Shaping a minibinder against a plant phosphotransfer protein

A histidine on the face of a helix is the most distinctive residue of this site. The target is a histidine-containing phosphotransfer protein from a flowering plant (Magnoliopsida), and such proteins use a conserved histidine to relay a phosphoryl group between signalling partners. The binder is a helical protein of 74 residues.

Target sequence: MAAAALREQLNALLSSMFASGLVDEQFQQLQMLQEDGGTPGFVAEVVTLFCDDADRIISELAALLDQPIVDFDKVDAYVHQLKGSSASVGAQKVKFTCMQFRQLCQDKNRDGCIMALAVVRNEFYDLRNKFQTMLQLEQQIQAQQ

Starting binder: MSGGAREEEIEAALERLKREEPVLAIVFAEFARALRMEEAGIDPEKNRRNAEKVAEFLRENAEDFEEVREVVNQ

Backbone model:
């Protein structure tokens, strides 16, 4: 009874994330790996690591861009890592903004990089909040079973 | 044990992934786990299928990682 309502909430959340482009088909492929005989909690582990890693990378990027002389090679390396992780988890918006961010690094455009970081941070916070809600709903569903 | 050299390759691929693509490191660990369970005879048909599904994901998403390709294509 309660589990059915929670599943409807979870499905609605997932549908909204796909419809808004926060996640793409890559995320669906991760879900299918878990559903088709994969380890229980596999998606939760992937999502948790992605969020922790993205948080750390964004903090490092902010510190690098705050320096009087910006080391754009280091900035680019961190953005490249975040782009890769976003592509693998299916975080479409973050991935696309990282692609633009890398171009700004190559142009050594400090102000452009600062603006791109703000966009990435906002897109990531939106995604992280949705992922956290998804995990909470999954835990509540597990607790009813 | 029969997997000595392969285990070294798995550990090397895992180490590189942890540094450069941590999300893929989790996916690769899932592959390695299924492979080890198959080799141990634990639900070997199921774990072979699981390992192959994860290997396919890795082939599509870890193209730039030769160490991963070498392990999943064996």
């Amino acid at each position: 009874m309660a589990a059915a309502a929670l599943r409807e909430q979870l499905n609605a959340l997932l549908s909204s994330m796909f419809a808004s482009g926060l996640v793409d088909e890559q995320f669906q492929q991760l879900q299918m790996l878990q559903e088709d005989g994969g380890t229980p909690g596999f998606v939760a582990e992937v999502v948790t690591l992605f969020c922790d890693d993205a948080d750390r990378i964004i903090s490092e990027l902010a510190a690098l861009l705050d320096q009087p002389i910006v080391d754009f090679d280091k900035v680019d390396a961190y953005v490249h890592q975040l782009k890769g992780s976003s592509a693998s988890v299916g975080a479409q918006k973050v991935k696309f903004t990282c692609m633009q961010f890398r171009q700004l690094c190559q142009d050594k455009n400090r102000d452009g990089c600062i603006m791109a970081l703000a966009v990435v941070r906002n897109e990531f916070y939106d995604l992280r909040n949705k992922f956290q809600t998804m995990l909470q709903l999954e835990q509540q569903i597990q607790a009813q079973q | 044990m029969s997997g000595g050299a392969r285990e070294e390759e798995i550990e090397a691929a895992l180490e590189r992934l942890k540094r450069e693509e941590p999300v893929l490191a989790i996916v690769f660990a899932e592959f390695a786990r299924a492979l080890r369970m198959e080799e141990a005879g634990i639900d070997p048909e199921k774990n072979r299928r699981n390992a192959e599904k994860v290997a396919e994901f890795l082939r599509e998403n870890a193209e730039d990682f030769e160490e991963v390709r070498e392990v999943v294509n064996q």

All structures here are computed, and each mutation's effect is inferred from a predicted interface, not measured. Every round mutates the binder and compares the result with the parent sequence, meaning the best design so far.

At the start, the binder's second helix lies against the target's Phe42, Val46, Leu49 and Phe50, and reaches Thr39 in the preceding loop. Its third helix runs from that loop past the target's Leu33, Leu30 and Gln26.

The first round changes phenylalanine 57 to lysine, and the variant shows poorer predicted binding. From the third helix, Phe57 rests against the target's Gln29, Leu30 and Leu33, whereas lysine reaches only Gln26. The binder's Asp64 gains a hydrogen bond to the target's His80, but Leu24, Val27 and Asn50 each give up a contact. A flexible, charged side chain is probably a poor cover for the leucines. The parent sequence stays.

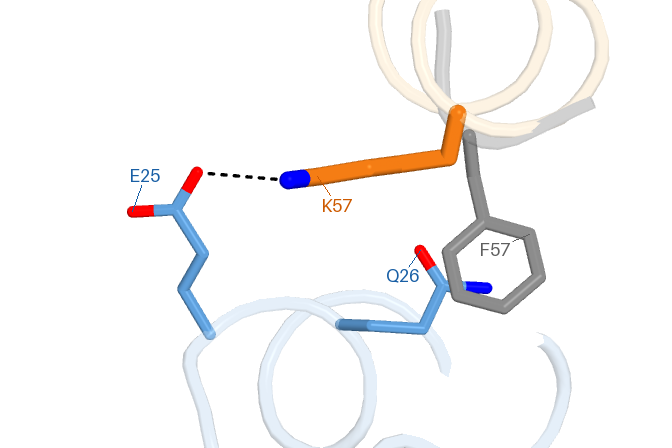
Phenylalanine 57 to lysine, with the old binder laid onto the new pose, the old side chain gray, the new one orange, and the target's Glu25 and Gln26 blue. In every panel, a dashed line is a polar contact in that particular model; the discussion ignores those that don't recur across predictions.

When you put leucine 24 to phenylalanine into the binder, predicted affinity for the target falls. Leu24, in the second helix, sits against the target's Ser88, which the phenylalanine only grazes. The rigid ring may fit this spot less easily, so leucine is retained.

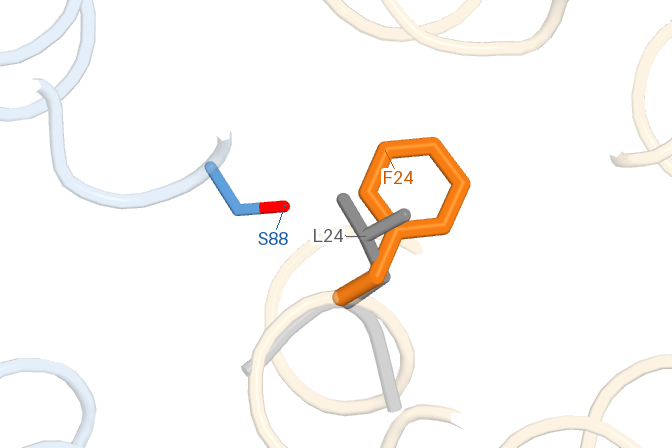
Leucine 24 to phenylalanine, with the target's Ser88.

With glutamate 30 to serine in place, modelled binding falls. Glu30, further along the second helix, hydrogen bonds to the side chain and backbone of the target's Thr39 and leans on Phe42. Serine keeps the Phe42 contact but loses the hydrogen bonding, presumably because it is too short. Glutamate stays.

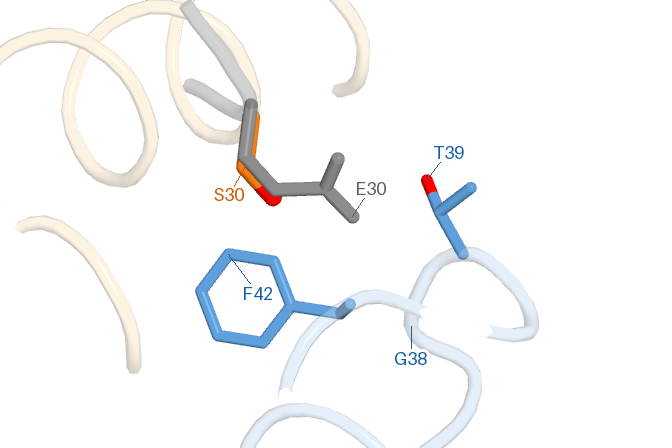
Glutamate 30 to serine, with the target's Gly38, Thr39 and Phe42.

For glutamate 21 to glutamine, the prediction is an improvement. This residue lies in the loop before the binder's second helix and touches the target's Gly84. Glutamine preserves that contact and adds hydrogen bonds to the backbone of Gln81 and Ser85. An amide can donate hydrogen bonds to backbone carbonyls, which a charged carboxylate cannot, and this may explain the gain. The variant becomes the parent sequence.

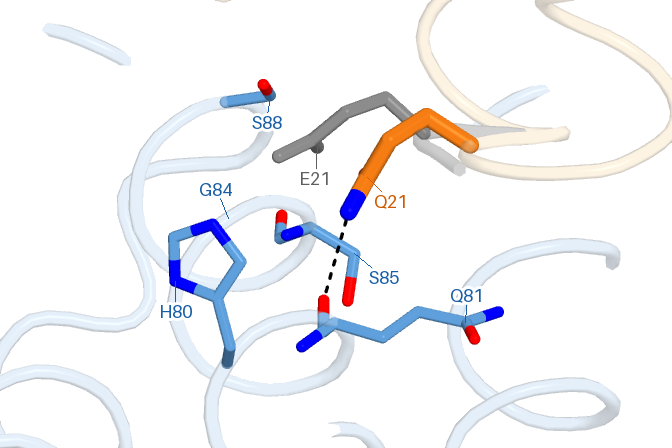
Glutamate 21 to glutamine, with the target's His80, Gln81, Gly84, Ser85 and Ser88.

The next round combines valine 23 to leucine, asparagine 50 to arginine and phenylalanine 65 to tryptophan, and the variant shows far poorer predicted binding. In the second helix, Leu23 keeps the target's Phe50 but trades Ser85 for Val46. In the third, Asn50 by now only brushes the target's loop, while Arg50 hydrogen bonds to the backbone of Leu33 and Asp36. Loop position 65 has no lasting target contact before or after. The binder's Leu24 also leaves Ser88, and its Arg33 loses a hydrogen bond to Thr39. We cannot assign the loss to any one mutation, and all are dropped.

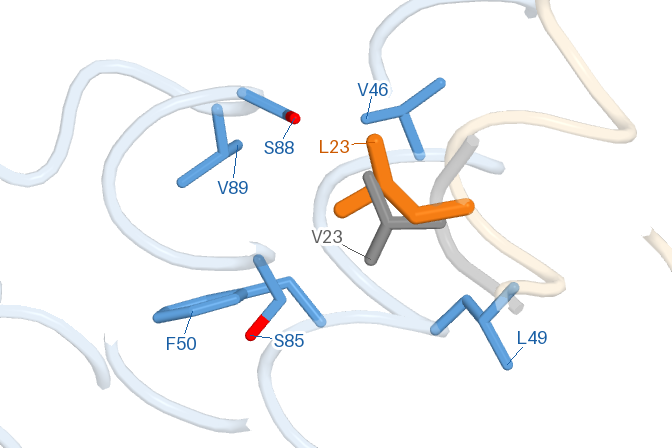
Valine 23 to leucine, with target residues including Val46, Phe50 and Ser85.

When you put glutamate 30 to serine into the current parent sequence, predicted affinity again falls. Hydrogen bonding to the target's Thr39 disappears, and this time even the Phe42 contact is faint. The binder's Gln21 gains a hydrogen bond to Ser85, but Val23 and Val54 lose touch with the target's Ser85 and Leu33, respectively. The mutation is set aside.

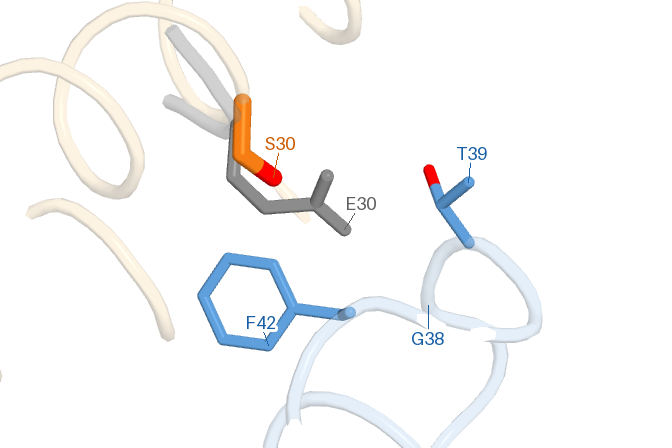
Glutamate 30 to serine in the Gln21 binder, with the target's Gly38, Thr39 and Phe42.

With glutamate 30 to aspartate in place, computed binding falls. Aspartate still meets the target's Phe42 and hydrogen bonds to the Thr39 side chain, but misses its backbone, and the same Val23 and Val54 contacts go. Since the charge is unchanged, serine and aspartate together suggest that reach matters here. Glu30 remains.

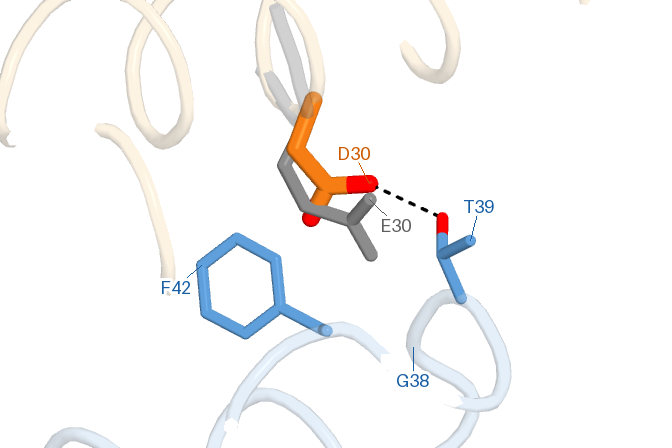
Glutamate 30 to aspartate, with the target's Gly38, Thr39 and Phe42.

For glutamate 20 to methionine, the prediction is a setback. At the end of the binder's first helix, either side chain only skims the target's Gln81, and elsewhere Val23 gains a contact with the target's Val89. The contacts do not explain this result. We keep glutamate.

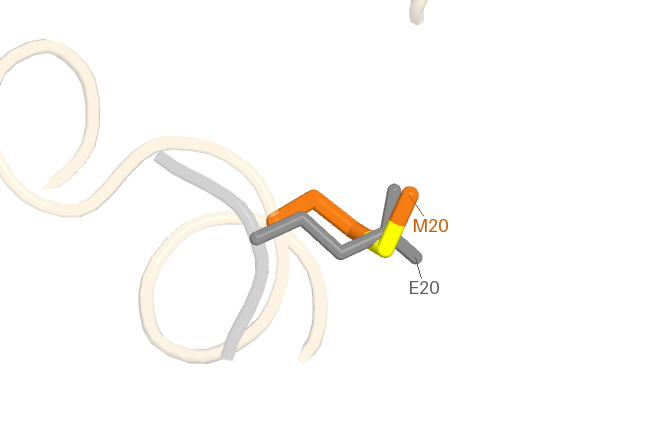
Glutamate 20 to methionine, with no target residue close enough to draw.

The asparagine 50 to histidine variant shows better predicted binding. Where asparagine hardly meets the target's loop, histidine hydrogen bonds to the backbone of Asp36 and lies against Gly37 and Gly38. Glycines leave the backbone exposed, which plausibly suits a flat, polar ring. Although the binder's Val23 loses its contact with Ser85, this variant becomes the parent sequence.

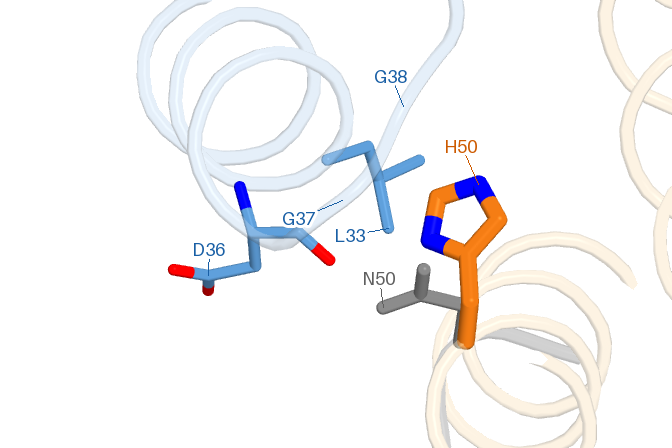
Asparagine 50 to histidine, with the target's Leu33, Asp36, Gly37 and Gly38.

When you put valine 72 to leucine into the binder, predicted affinity holds. Neither residue has a lasting target contact from this spot in the fourth helix. The binder's Gln21 loses its hydrogen bond to the Gln81 backbone, at no evident cost. The parent sequence is unchanged.

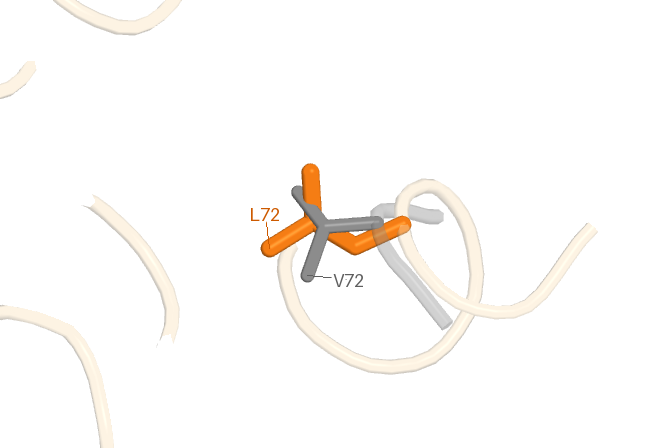
Valine 72 to leucine, with no target residue near enough to show.

With glutamate 60 to glutamine in place, modelled binding stays level. Glu60, in the third helix, just skirts the target's Gln26 and Gln29, and glutamine skirts only Gln26. Charge seems to matter little at this edge, and the mutation is not carried forward.

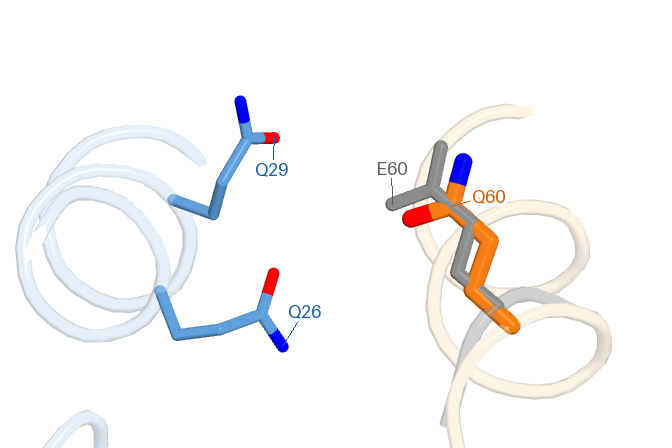
Glutamate 60 to glutamine, with the target's Gln26 and Gln29.

For isoleucine 26 to tyrosine, glutamate 30 to proline and phenylalanine 57 to tyrosine together, the prediction is a large setback. Tyr26, in the second helix, meets the same target residues as isoleucine: Phe42, Glu45, Val46 and Leu49. Tyr57 keeps the target's Leu30 and Leu33 but exchanges Gln29 for Ser88, hydrogen bonding to its backbone. Pro30 loses the hydrogen bonding to Thr39, and the binder's Gln21, Pro22 and His50 each shed a contact. Proline is a reasonable suspect, since it disrupts helices and other replacements of Glu30 fare worse too, but this round does not isolate it. None is kept.

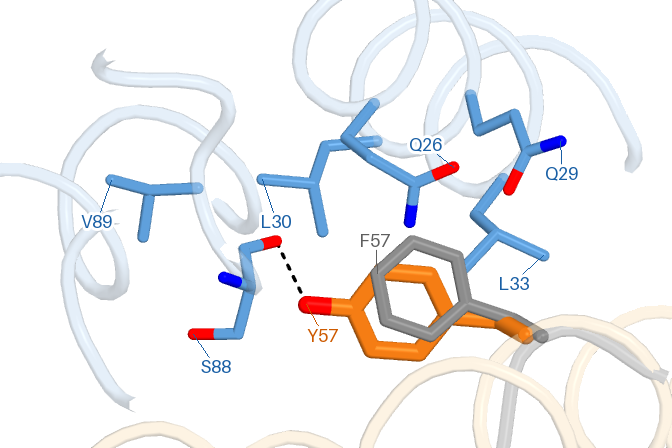
Phenylalanine 57 to tyrosine, with target residues including Gln29, Leu30, Leu33 and Ser88.

The glutamate 20 to aspartate variant shows essentially unchanged predicted binding. Both residues make only glancing contact with the target's Gln81. Unlike methionine, aspartate preserves the negative charge, which may be what this position needs. The parent sequence stands.

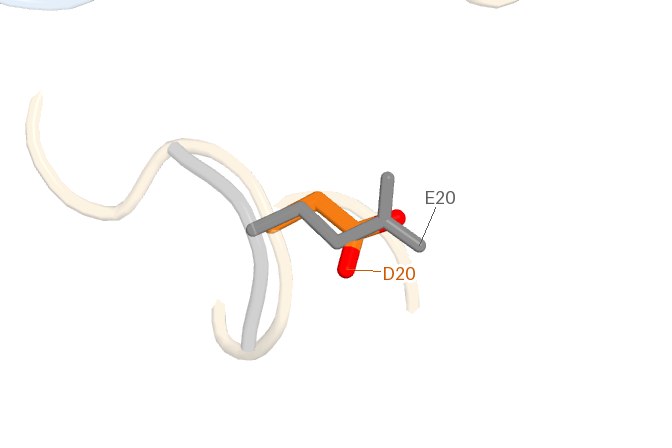
Glutamate 20 to aspartate, with no target residue within drawing range.

When you put asparagine 61 to aspartate into the binder, predicted affinity falls. Asn61, late in the third helix, hydrogen bonds to the target's Gln26. Aspartate does too, and also touches and hydrogen bonds to Ser88, while the binder's Phe57 gains a contact with Gln26. Extra contacts are thus no guarantee of a better prediction. Perhaps partly shielding a charge from water costs more than they return. The mutation is dropped.

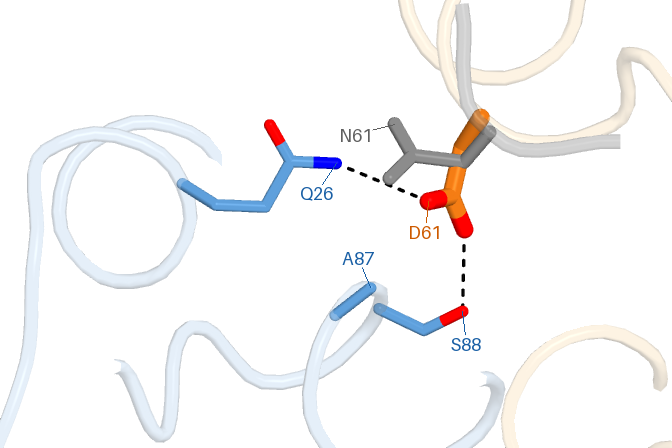
Asparagine 61 to aspartate, with the target's Gln26, Ala87 and Ser88.

With leucine 24 to arginine, arginine 33 to glutamate and glutamate 60 to aspartate in place, computed binding falls sharply. Arg24 only grazes the target's Gly84 and Ser88, Glu33 in the second helix loses arginine's hydrogen bond to Thr39, and Asp60 has no steady partner. The binder's Gln21 also loses its hold on Gln81, Gly84 and Ser85. Despite some new contacts elsewhere, both ends of the second helix appear loosened, though we cannot apportion the loss among the mutations. All are discarded.

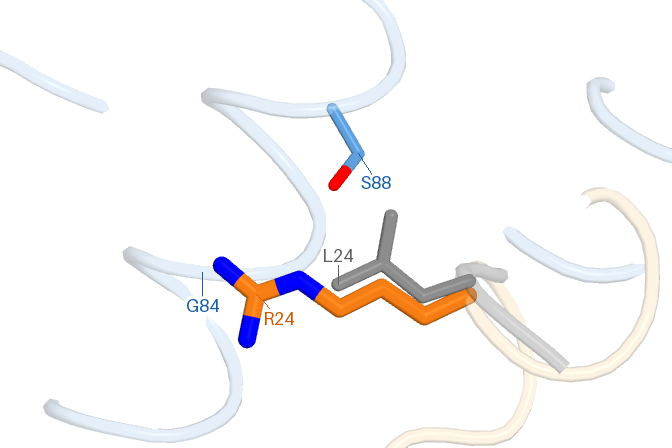
Leucine 24 to arginine, with the target's Gly84 and Ser88.

For glutamate 20 to glutamine, the prediction is a setback. The faint contact with the target's Gln81 persists, so contacts offer no explanation. Glutamine has nearly the shape of glutamate, which points to the missing charge. Glu20 stays.

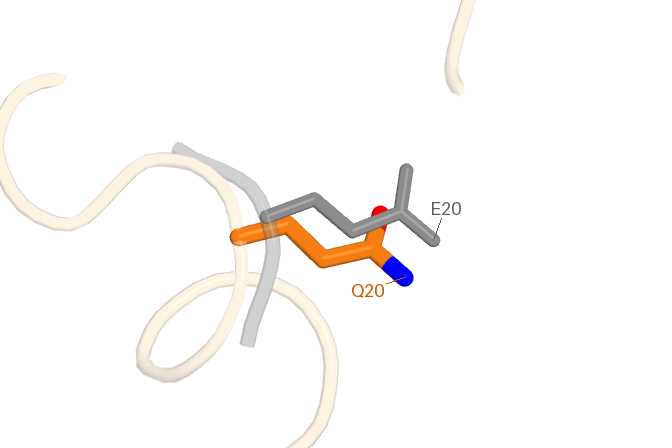
Glutamate 20 to glutamine, with no target residue close enough to appear.

The glutamate 20 to asparagine variant shows poorer predicted binding. Position 20 still only skims the target's Gln81, but its neighbor Gln21 lets go of Gln81, Gly84 and Ser85, while the binder's Val23 gains the target's Val46 and Ser88. Every neutral replacement tried here fares worse, and the acidic one holds level. The charge may act through longer-range electrostatics or by steadying the binder's loop. We again keep glutamate.

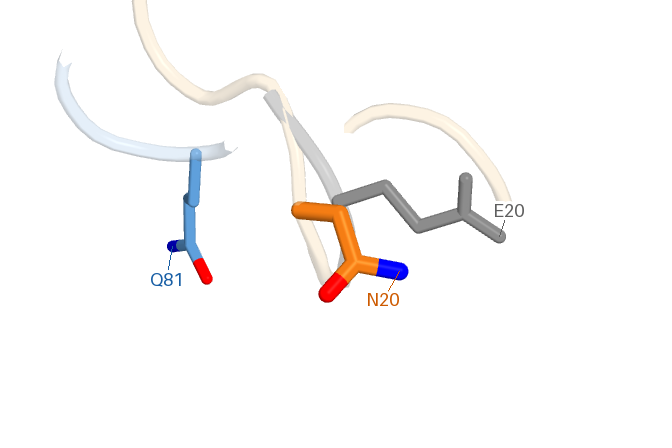
Glutamate 20 to asparagine, with the target's Gln81.

When you put phenylalanine 28 to leucine, asparagine 47 to tyrosine and asparagine 61 to valine into the binder, predicted affinity rises. Position 28, in the second helix, has no lasting target contact either way. In the third helix, Tyr47 rests on the target's Gly37, where asparagine had no steady partner, and Val61 replaces a hydrogen bond to Gln26 with close packing against Gln26, Ala87 and Ser88. The binder's Arg33 gains a hydrogen bond to the Gly37 backbone, Glu20 settles against Gln81 and Val23 regains Ser85, while Gln21 loses Gly84 and Ser85, and Leu24 loses Ser88. Broader packing may explain the gain, but no single mutation can be credited. All three enter the parent sequence.

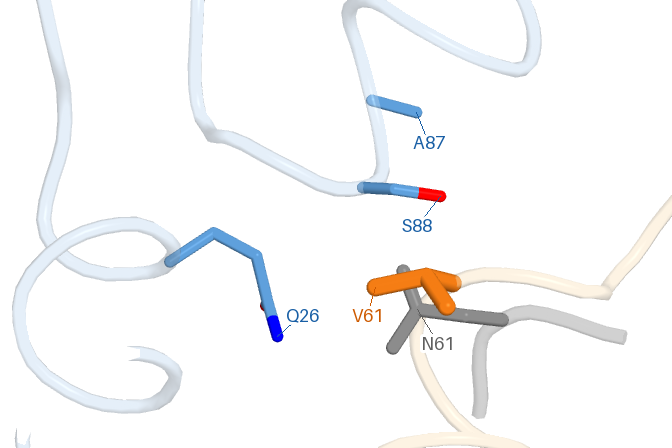
Asparagine 61 to valine, with the target's Gln26, Ala87 and Ser88.

With glutamate 67 to aspartate in place, modelled binding stays level. This fourth-helix position makes no sustained target contact with either residue, and the charge is conserved. The parent sequence is retained.

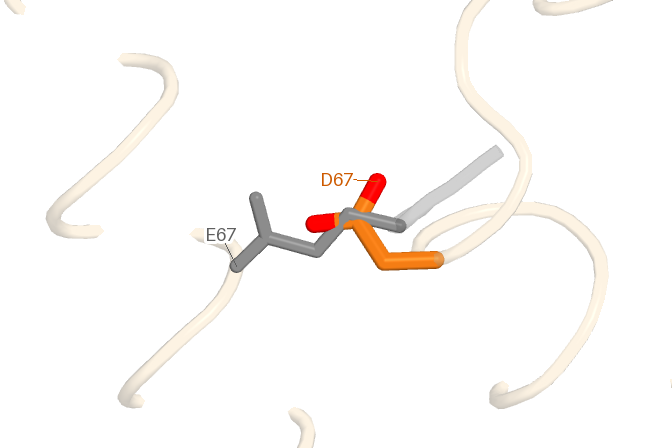
Glutamate 67 to aspartate, with no target residue near enough to draw.

The best design overall carries Gln21, Leu28, Tyr47, His50 and Val61. Its interface is predicted with confidence, and its predicted binding is far better than the starting binder's.

Final binder: MSGGAREEEIEAALERLKREQPVLAIVLAEFARALRMEEAGIDPEKYRRHAEKVAEFLREVAEDFEEVREVVNQ

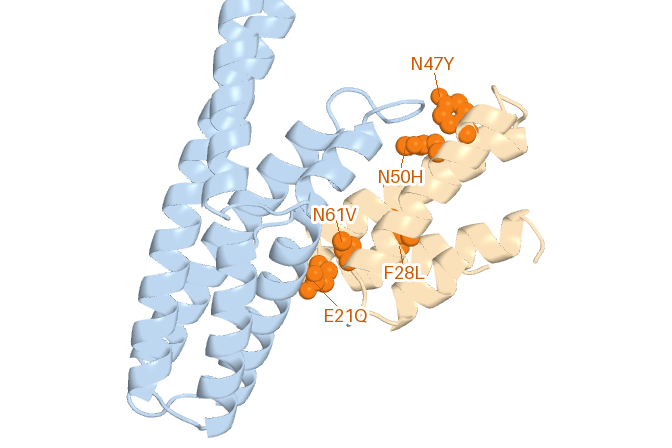
The whole final complex, with the target pale blue, the binder pale orange, and side chains that differ from the start as orange spheres.

What does this target want? The predictions favor nonpolar side chains over its helical faces. The binder's Pro22, Val23, Ile26 and Val27 cover the patch around the target's Phe42, Leu49 and Phe50, while Phe57 covers the target's Leu30 and Leu33. Small, uncharged Val61 fits against Gln26, Ala87 and Ser88, though it arrives with other mutations.

At the target's glycine-rich loop, the predictions favor hydrogen bonding and flat rings: a full-length glutamate at binder position 30 for Thr39 and histidine at 50 over the glycines, with Arg33 and Tyr47 as less directly tested support. Near the target's Gln81, they favor an acid at binder position 20 and an amide at 21. The target's His80 meets the binder's Asp64 and Phe65, with Asp64 also forming a salt bridge to Lys83, but neither binder residue is tested alone.

The predictions argue against shortening the binder's Glu30, neutralizing position 20, or placing phenylalanine at 24, lysine at 57 or aspartate at 61. Conservative changes at 60, 67 and 72 are expected to make little difference.